# A Helical Minibinder on a LIM Domain

## The target surface

The binder covers a surface of short helices and loops on a LIM zinc-binding domain-containing protein from Heteroderinae. Prolines, a tyrosine, a leucine and a methionine make the patch largely nonpolar, and a glutamate lies to one side. The binder is a 77-residue minibinder of three helices. All structures and effects described here come from computational prediction, and real binding may differ.

Target sequence, possibly one domain of the protein: MSMNFGSGGTSPNAKCEICEAEVKPSEKLVVEKHTMHSKCFKCAFCDVKLSVGACAMEPYLLPRYGPLFFCTDHMLTPPAQKKEQIIKKGYKEKGKKRA

Starting binder sequence: NPMNRYEVYKIFLESQADLYEMLEGSERIPERAWREFLREFRKLAREARRKGVSERELRREFRKLVRKMVRKYRAQQ

Predicted starting complex, target first:
């Protein structure tokens, strides 16, 4: 298909990369090229609400768990500890999205 | 324009993720070693912002710090 990952490729089926449910345009937030619900933009460690510019995604977790963001209190937490905490909180691997 | 603080942190986290993946399967990085790593990282980030160091130069410094940590961690094993 000619429709590849163009910069302006708006998907008719936008999907939250945090909870994997459909995202309505009114609920849509894009952070660092990742689409999500505004309500899903929370620290994966402690659930505090995040602000752009005061959080960071953990790249170690991206391939298996997706783009999980962490607040200023937890963004520099060691990756192994982040992984242990999100597993404890019930985050699941993204199934078929293995790199 | 110079990188803001969070862009610096993201570059650091990317470098660390690569290192951690390379060390996967041996042993966990000790928490104390991690704290030392963060302390040195913050020092480098502060100096980079003060001096206006380029992104390329900052990535090079982060990789040097990561290699130093790997050598230190392996020498303690």
């Amino acid at each position: 298909m000619s429709m590849n990952f163009g910069s302006g490729g708006t998907s008719p089926n936008a999907k939250c990369e945090i909870c994997e449910a459909e995202v309505k345009p009114s609920e849509k937030l894009v952070v660092e090229k990742h689409t999500m619900h505004s309500k899903c933009f929370k620290c994966a460690f402690c659930d505090v609400k995040l602000s752009v510019g005061a959080c960071a995604m953990e790249p170690y977790l991206l391939p298996r768990y997706g783009p999980l963001f962490f607040c200023t209190d937890h963004m520099l937490t060691p990756p192994a500890q982040k992984k242990e905490q999100i597993i404890k909180k019930g985050y699941k691997e993204k199934g078929k999205k293995r790199a | 324009n110079p990188m803001n603080r969070y862009e610096v942190y993201k570059i650091f986290l990317e470098s660390q993720a690569d290192l951690y993946e390379m060390l996967e399967g041996s042993e966990r990085i000790p928490e104390r070693a991690w704290r030392e790593f963060l302390r040195e990282f913050r020092k480098l980030a502060r100096e980079a912002r003060r001096k206006g160091v380029s992104e390329r130069e900052l990535r090079r410094e982060f990789r040097k710090l990561v290699r130093k940590m790997v050598r230190k961690y392996r020498a303690q094993q």

At the outset, the binder's first helix runs from target Glu32 and Gly53, past Met75 and Leu76, to Pro59, Tyr60 and Pro79. Its second helix meets target Leu76 and Pro78. Each round introduces one or more mutations into the template, the best design so far, and is judged against it. Mutated residues always belong to the binder.

## The middle of the first helix and the flank of the second

Round 1 changes leucine 13 to glutamine, which is expected to reduce affinity sharply. Leu13, midway along the first helix, rests against target Pro59, whereas the variant cannot be placed reliably on the target. A proline ring offers a hydrocarbon surface and no hydrogen-bond donor, so a polar amide is probably a poor substitute for leucine here.

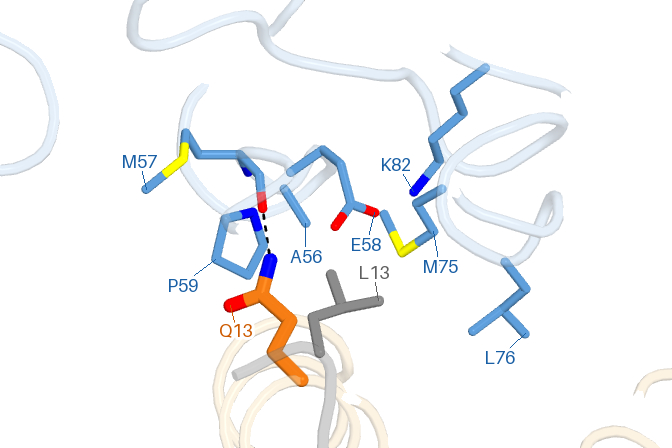
Leucine 13 to glutamine near target Pro59, Met75 and Leu76, with the old side chain gray, the new one orange and target residues blue. Throughout, dashed lines are the polar contacts of just the one model drawn; some don't hold up in repeat predictions, and the text doesn't count them.

Round 2 combines glutamate 24 to arginine with glutamate 31 to proline, and is inferior by the score. Glu24, in a loop, has no lasting contact with the target, and Glu31, early in the second helix, only grazes target Gln81. The variant's binding mode is uncertain. Such marginal contacts explain little, although the added net positive charge or proline's backbone constraint could contribute.

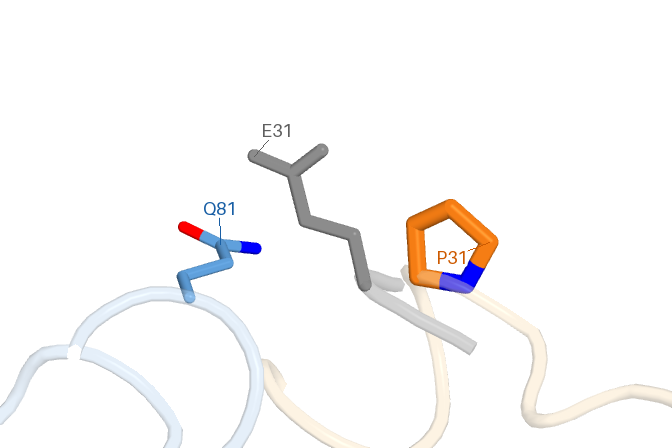
Glutamate 31 to proline, beside target Gln81.

In round 3, arginine 42 to leucine leaves predicted affinity essentially unchanged. Arg42, on the second helix, does not engage the target consistently. The leucine brushes target Leu76, and binder Trp34 gains a contact with target Pro79. This extra nonpolar contact seems too peripheral to matter, and the template keeps its arginine.

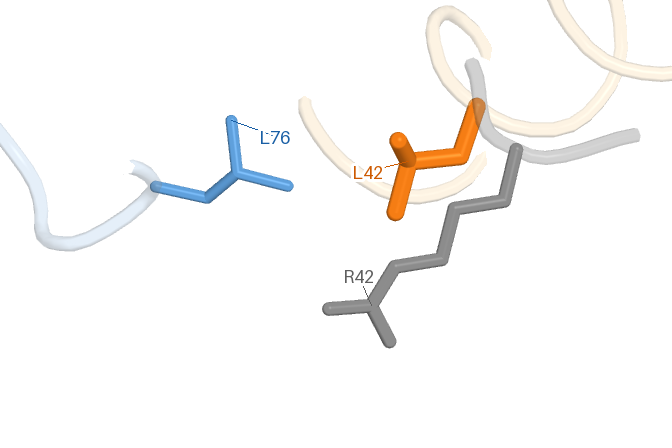
Arginine 42 to leucine, with target Leu76.

## Around target Leu76, Pro59 and Tyr60

Round 4 brings together phenylalanine 12 to aspartate, glutamate 31 to lysine and phenylalanine 41 to serine, and the result is far inferior by the score. In the template, Phe12 of the first helix lies against target Leu76, while Phe41 and Glu31 of the second skim target Leu76 and Gln81, respectively. No dependable complex emerges for the variant. Replacing two aromatic rings with small polar groups plausibly strips the nonpolar cover from target Leu76, though the three effects cannot be separated.

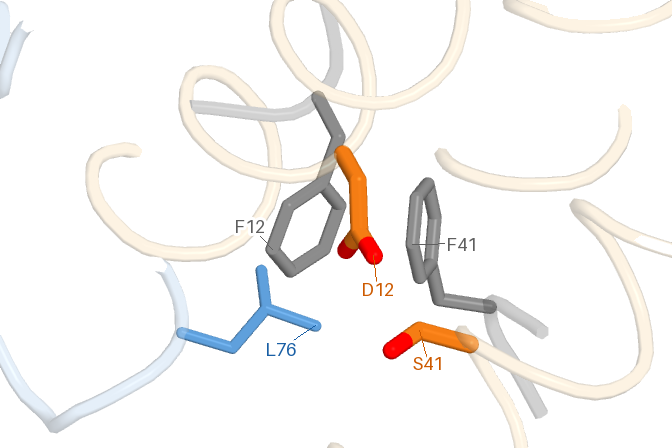
Phenylalanine 12 to aspartate and phenylalanine 41 to serine, around target Leu76.

Leucine 13 to tyrosine and leucine 38 to serine, paired in round 5, are expected to reduce affinity greatly. Leu13 meets target Pro59, and Leu38, on the second helix, meets target Leu76. With both replaced, the binder has no well-defined position. Tyrosine may be too bulky for the first site, and serine too small and polar for the second.

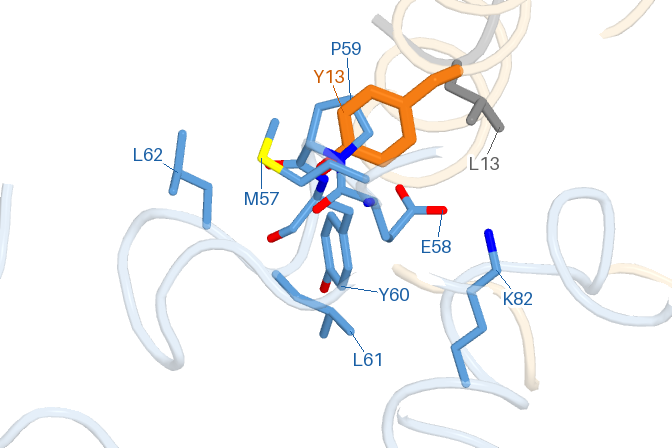
Leucine 13 to tyrosine, overlaid on the earlier pose, near target Glu58, Pro59 and Tyr60.

Round 6 makes alanine 17 to glutamate and leucine 38 to methionine, again with a large expected reduction in affinity. Ala17, on the first helix, fits its methyl group against target Pro59 and Tyr60. Neither this contact nor that of position 38 with target Leu76 can be assigned in the uncertain complex that results. Methionine is a mild substitution, whereas glutamate brings length and charge to a close nonpolar contact, making it the likelier cause, though not a proven one.

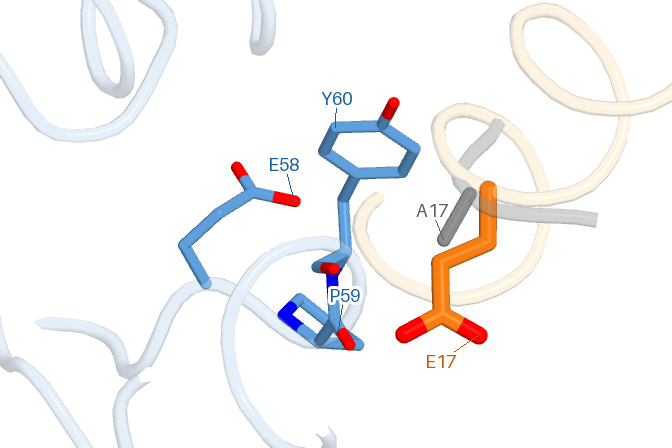
Alanine 17 to glutamate, superposed on the earlier pose, with target Glu58, Pro59 and Tyr60.

In round 7, alanine 17 to tryptophan, tyrosine 20 to leucine and leucine 38 to valine give a design that is much inferior by the score. Besides the contacts of Ala17 and Leu38, this puts at stake those of Tyr20, which lies a turn beyond Ala17 against target Tyr60 and Ala80. The variant finds no convincing placement. All three replacements are hydrophobic, which suggests a problem of shape: tryptophan may crowd its site, while leucine and valine may underfill theirs.

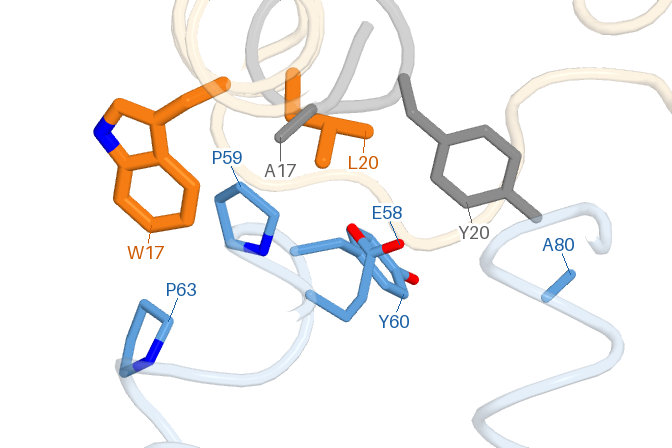
Alanine 17 to tryptophan and tyrosine 20 to leucine, near target Pro59, Tyr60 and Ala80.

Round 8 introduces alanine 17 to lysine, methionine 22 to glutamate and leucine 38 to phenylalanine, and is expected to reduce affinity. Met22, on the first helix, has no regular target partner, but the other two mutations enlarge side chains facing target Pro59, Tyr60 and Leu76. The variant's orientation is unresolved, perhaps through crowding. Every replacement of Ala17 so far has been larger and unfavorable, but each has come with a change at position 38, so neither position is isolated.

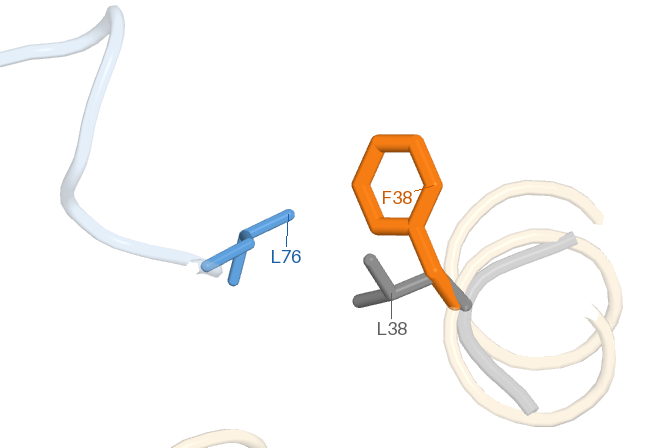
Leucine 38 to phenylalanine, laid over the earlier pose, beside target Leu76.

## The edge at target Glu32

Round 9 pairs lysine 10 to glutamine with glutamate 24 to arginine, and proves inferior by the score. Lys10, on the first helix, forms a salt bridge with target Glu32, while the variant has no trustworthy docked position. Glutamine can form hydrogen bonds but cannot supply the complementary charge. That loss is a reasonable explanation, although Arg24 also appeared in the unfavorable round 2.

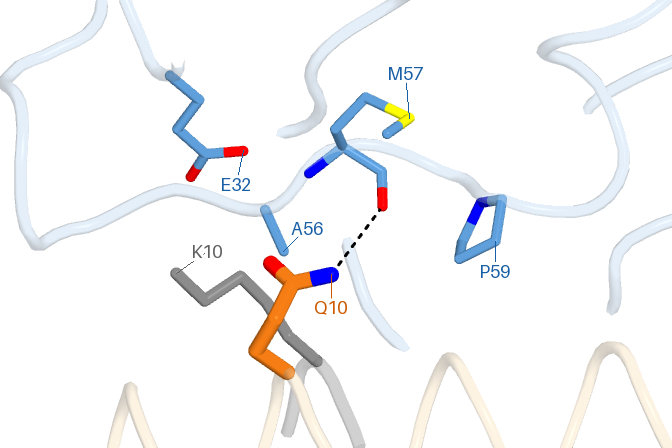
Lysine 10 to glutamine, with target Glu32, Ala56, Met57 and Pro59.

With lysine 10 to leucine and glutamate 24 to aspartate, round 10 is expected to reduce affinity severely. The complex is again poorly defined. Aspartate preserves the charge of a loop position with no consistent contact, whereas leucine offers target Glu32 neither a charge nor a hydrogen bond. The two rounds together point to the salt bridge, though neither changes Lys10 alone.

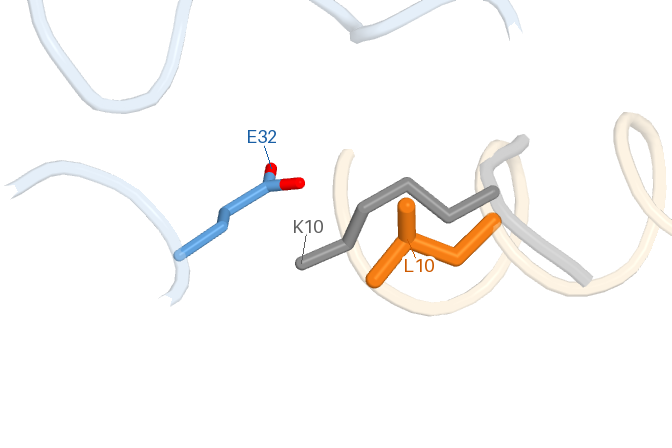
Lysine 10 to leucine, overlaid on the earlier pose, next to target Glu32.

## The proline-rich face

Round 11 changes tryptophan 34 to arginine, which is expected to enhance affinity. Trp34, on the second helix, donates a hydrogen bond to the backbone of target Leu76 and leans on target Pro78. Arginine gives up the hydrogen bond but keeps the proline contact, and binder Ser26 gains a backbone hydrogen bond to target Tyr60. Arginine's flexible chain may cover the proline while leaving its charge in water, allowing the binder to settle a little differently. This design becomes the template.

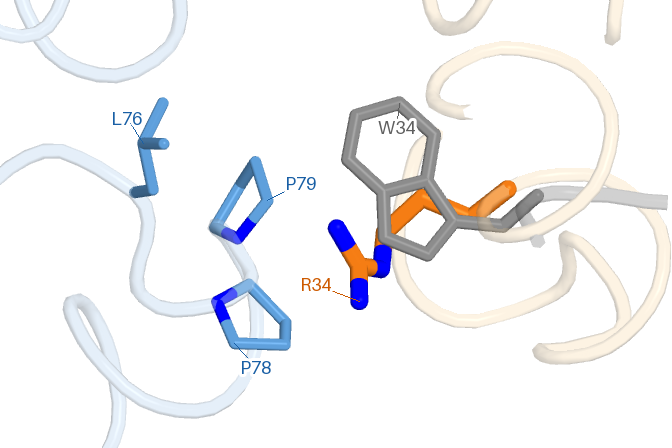
Tryptophan 34 to arginine, with the old binder laid onto the new pose, near target Leu76, Pro78 and Pro79.

Leucine 13 to phenylalanine, in round 12, is far inferior by the score. Where leucine touches target Pro59, the ring also reaches target Ala56, Met75 and Leu76. However, binder Tyr9 loses its hold on that same Met75 and Leu76, and the Ser26 hydrogen bond disappears. The larger side chain appears to gain contacts at its neighbor's expense. Taken with the glutamine and tyrosine variants, this suggests that both leucine's size and its nonpolar character matter.

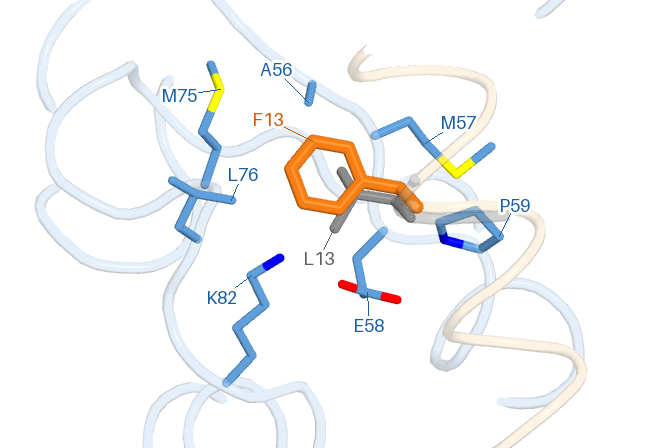
Leucine 13 to phenylalanine, among target Ala56, Pro59, Met75 and Leu76.

In round 13, tyrosine 20 to tryptophan is expected to reduce affinity substantially. Tyr20 lies against target Tyr60 and Pro79 in the current template, and tryptophan keeps both partners, though the Ser26 hydrogen bond is lost. The contacts do not readily account for so large an effect. The broader ring may simply fit this site less well.

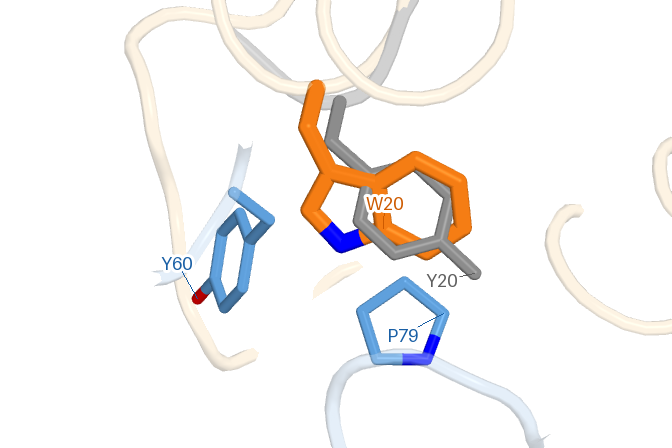
Tyrosine 20 to tryptophan, against target Tyr60 and Pro79.

## The helices behind the interface

Round 14 combines serine 15 to alanine, proline 30 to isoleucine and phenylalanine 62 to methionine, and is superior by the score. These positions lie in the first, second and third helices, respectively, and none has a persistent target contact before or after. Alanine favors a helix more than serine does, and the other mutations may adjust the binder's own packing, but the contacts do not explain the gain. The Ser26 hydrogen bond is lost here too, so it seems dispensable. All three mutations enter the template.

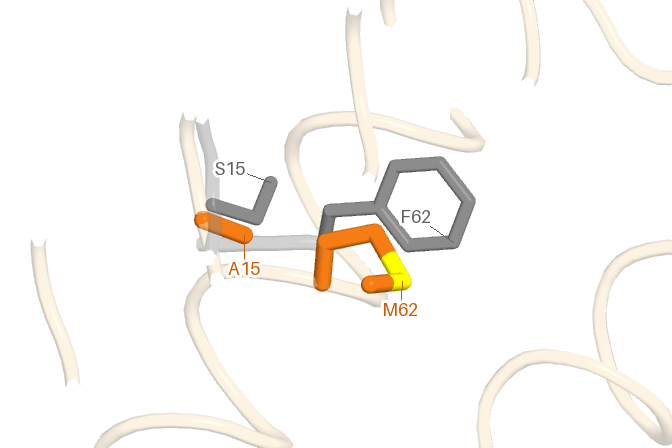
Serine 15 to alanine and phenylalanine 62 to methionine, with no target residue near enough to draw.

## The aromatic residues of the first helix

Tyrosine 6 to arginine and tyrosine 20 to phenylalanine, made together in round 15, are expected to reduce affinity markedly. In this template Tyr6, near the start of the helix, lightly touches target Gly53 and Cys55, while Tyr20 rests on target Tyr60 and Pro79. The variant cannot be positioned with any certainty. Either the exchange of a ring for a charged chain at position 6 or the loss of the hydroxyl at position 20 could be responsible.

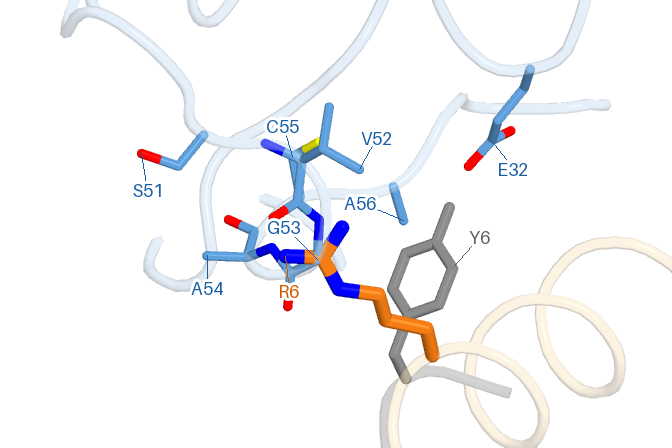
Tyrosine 6 to arginine, superposed on the earlier pose, near target Glu32, Gly53 and Cys55.

Round 16 makes tyrosine 6 to glycine alone, and the design is inferior by the score. The light contacts with target Gly53 and Cys55 vanish, and so does the salt bridge between binder Lys10 and target Glu32. Tyr6 may therefore help hold this end of the helix in place, and glycine's flexibility may loosen it further.

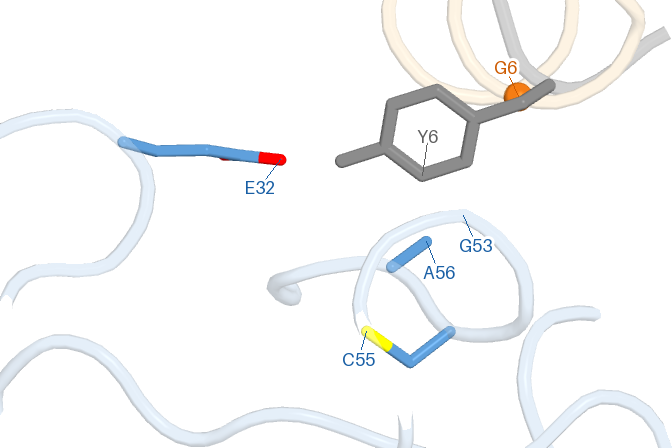
Tyrosine 6 to glycine, with target Glu32, Gly53, Cys55 and Ala56.

For round 17, phenylalanine 12 to tyrosine and tyrosine 20 to glutamate, the expected reduction in affinity is large. The template's rings cover target Leu76 on one side and target Tyr60 and Pro79 on the other, but the variant yields no credible arrangement. A hydroxyl beside the leucine and a carboxylate in place of an aromatic ring would both be costly to shield from water, and either could contribute.

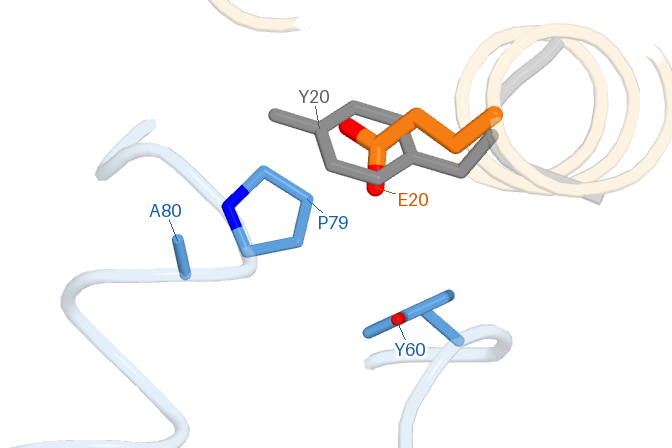
Tyrosine 20 to glutamate, laid over the earlier pose, near target Tyr60, Pro79 and Ala80.

Round 18 changes phenylalanine 12 to leucine and is expected to reduce affinity. Full contact with target Leu76 dwindles to a glancing one. Because leucine is also hydrophobic, this single mutation suggests that the site needs the reach and breadth of the phenyl ring.

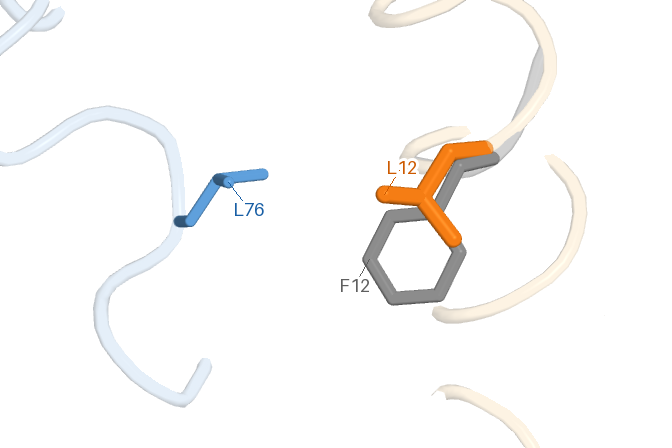
Phenylalanine 12 to leucine, beside target Leu76.

## The framework of the first two helices

In round 19, valine 8 to alanine with phenylalanine 37 to leucine is superior by the score. Neither position 8, on the first helix, nor position 37, on the second, contacts the target consistently in either design, so the interface offers no explanation. Alanine suits a helix better than branched valine, and leucine may pack differently within the binder, but their contributions are not separated. Both mutations are kept.

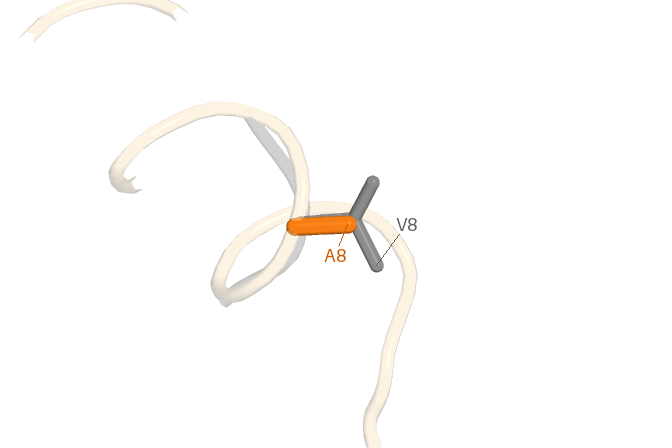
Valine 8 to alanine, with no target residue close enough to be shown.

## What the target asks of a binder

The design from round 19 is the best overall. It is far superior to the start by the score, and its interface is predicted with confidence. It carries valine 8 to alanine, serine 15 to alanine, proline 30 to isoleucine, tryptophan 34 to arginine, phenylalanine 37 to leucine and phenylalanine 62 to methionine.

Final binder sequence: NPMNRYEAYKIFLEAQADLYEMLEGSERIIERARRELLREFRKLAREARRKGVSERELRREMRKLVRKMVRKYRAQQ

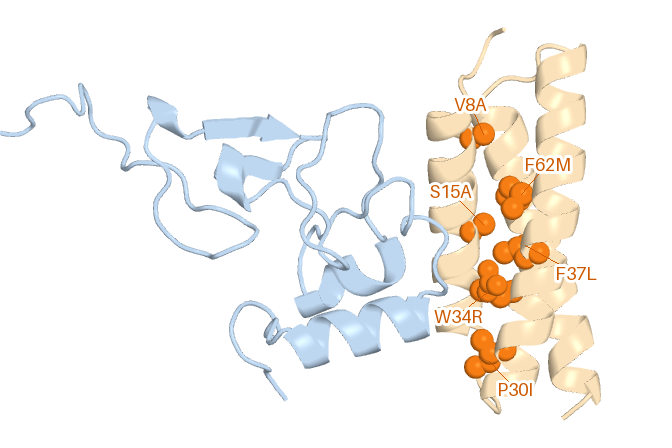
The final complex, with the target pale blue, the binder pale orange and side chains that differ from the start as orange spheres.

The predictions favor an interface carried by one face of the binder's first helix. At one end, Tyr6 covers target Gly53, Ala54, Thr72 and Met75, and a positive charge at position 10 pairs with target Glu32. In the middle, Tyr9 lies on target Met75 and Leu76, a phenyl ring at position 12 reaches target Leu76, and a medium-sized aliphatic side chain at position 13 fits target Pro59. Farther along, a small residue at position 17 appears to suit target Pro59 and Tyr60, and tyrosine is preferred to every alternative tried at position 20, against target Tyr60 and Pro79. Binder Gln16 and Glu21 also touch target Pro79 and Tyr60, respectively, but neither they nor Tyr9 were varied.

On the second helix, arginine is favored over tryptophan at position 34, against target Pro78. The case for Leu38 is weaker, since it was never changed alone and is not among the final contacts.

The predictions disfavor polar groups on the nonpolar patch, larger rings at positions 13 and 20, smaller side chains at positions 6 and 12 and, on the evidence of combined mutations, bulk at position 17 or loss of the charge at position 10. They favor preserving the close fit of the first helix and seeking further gains at its margin and in the framework behind it.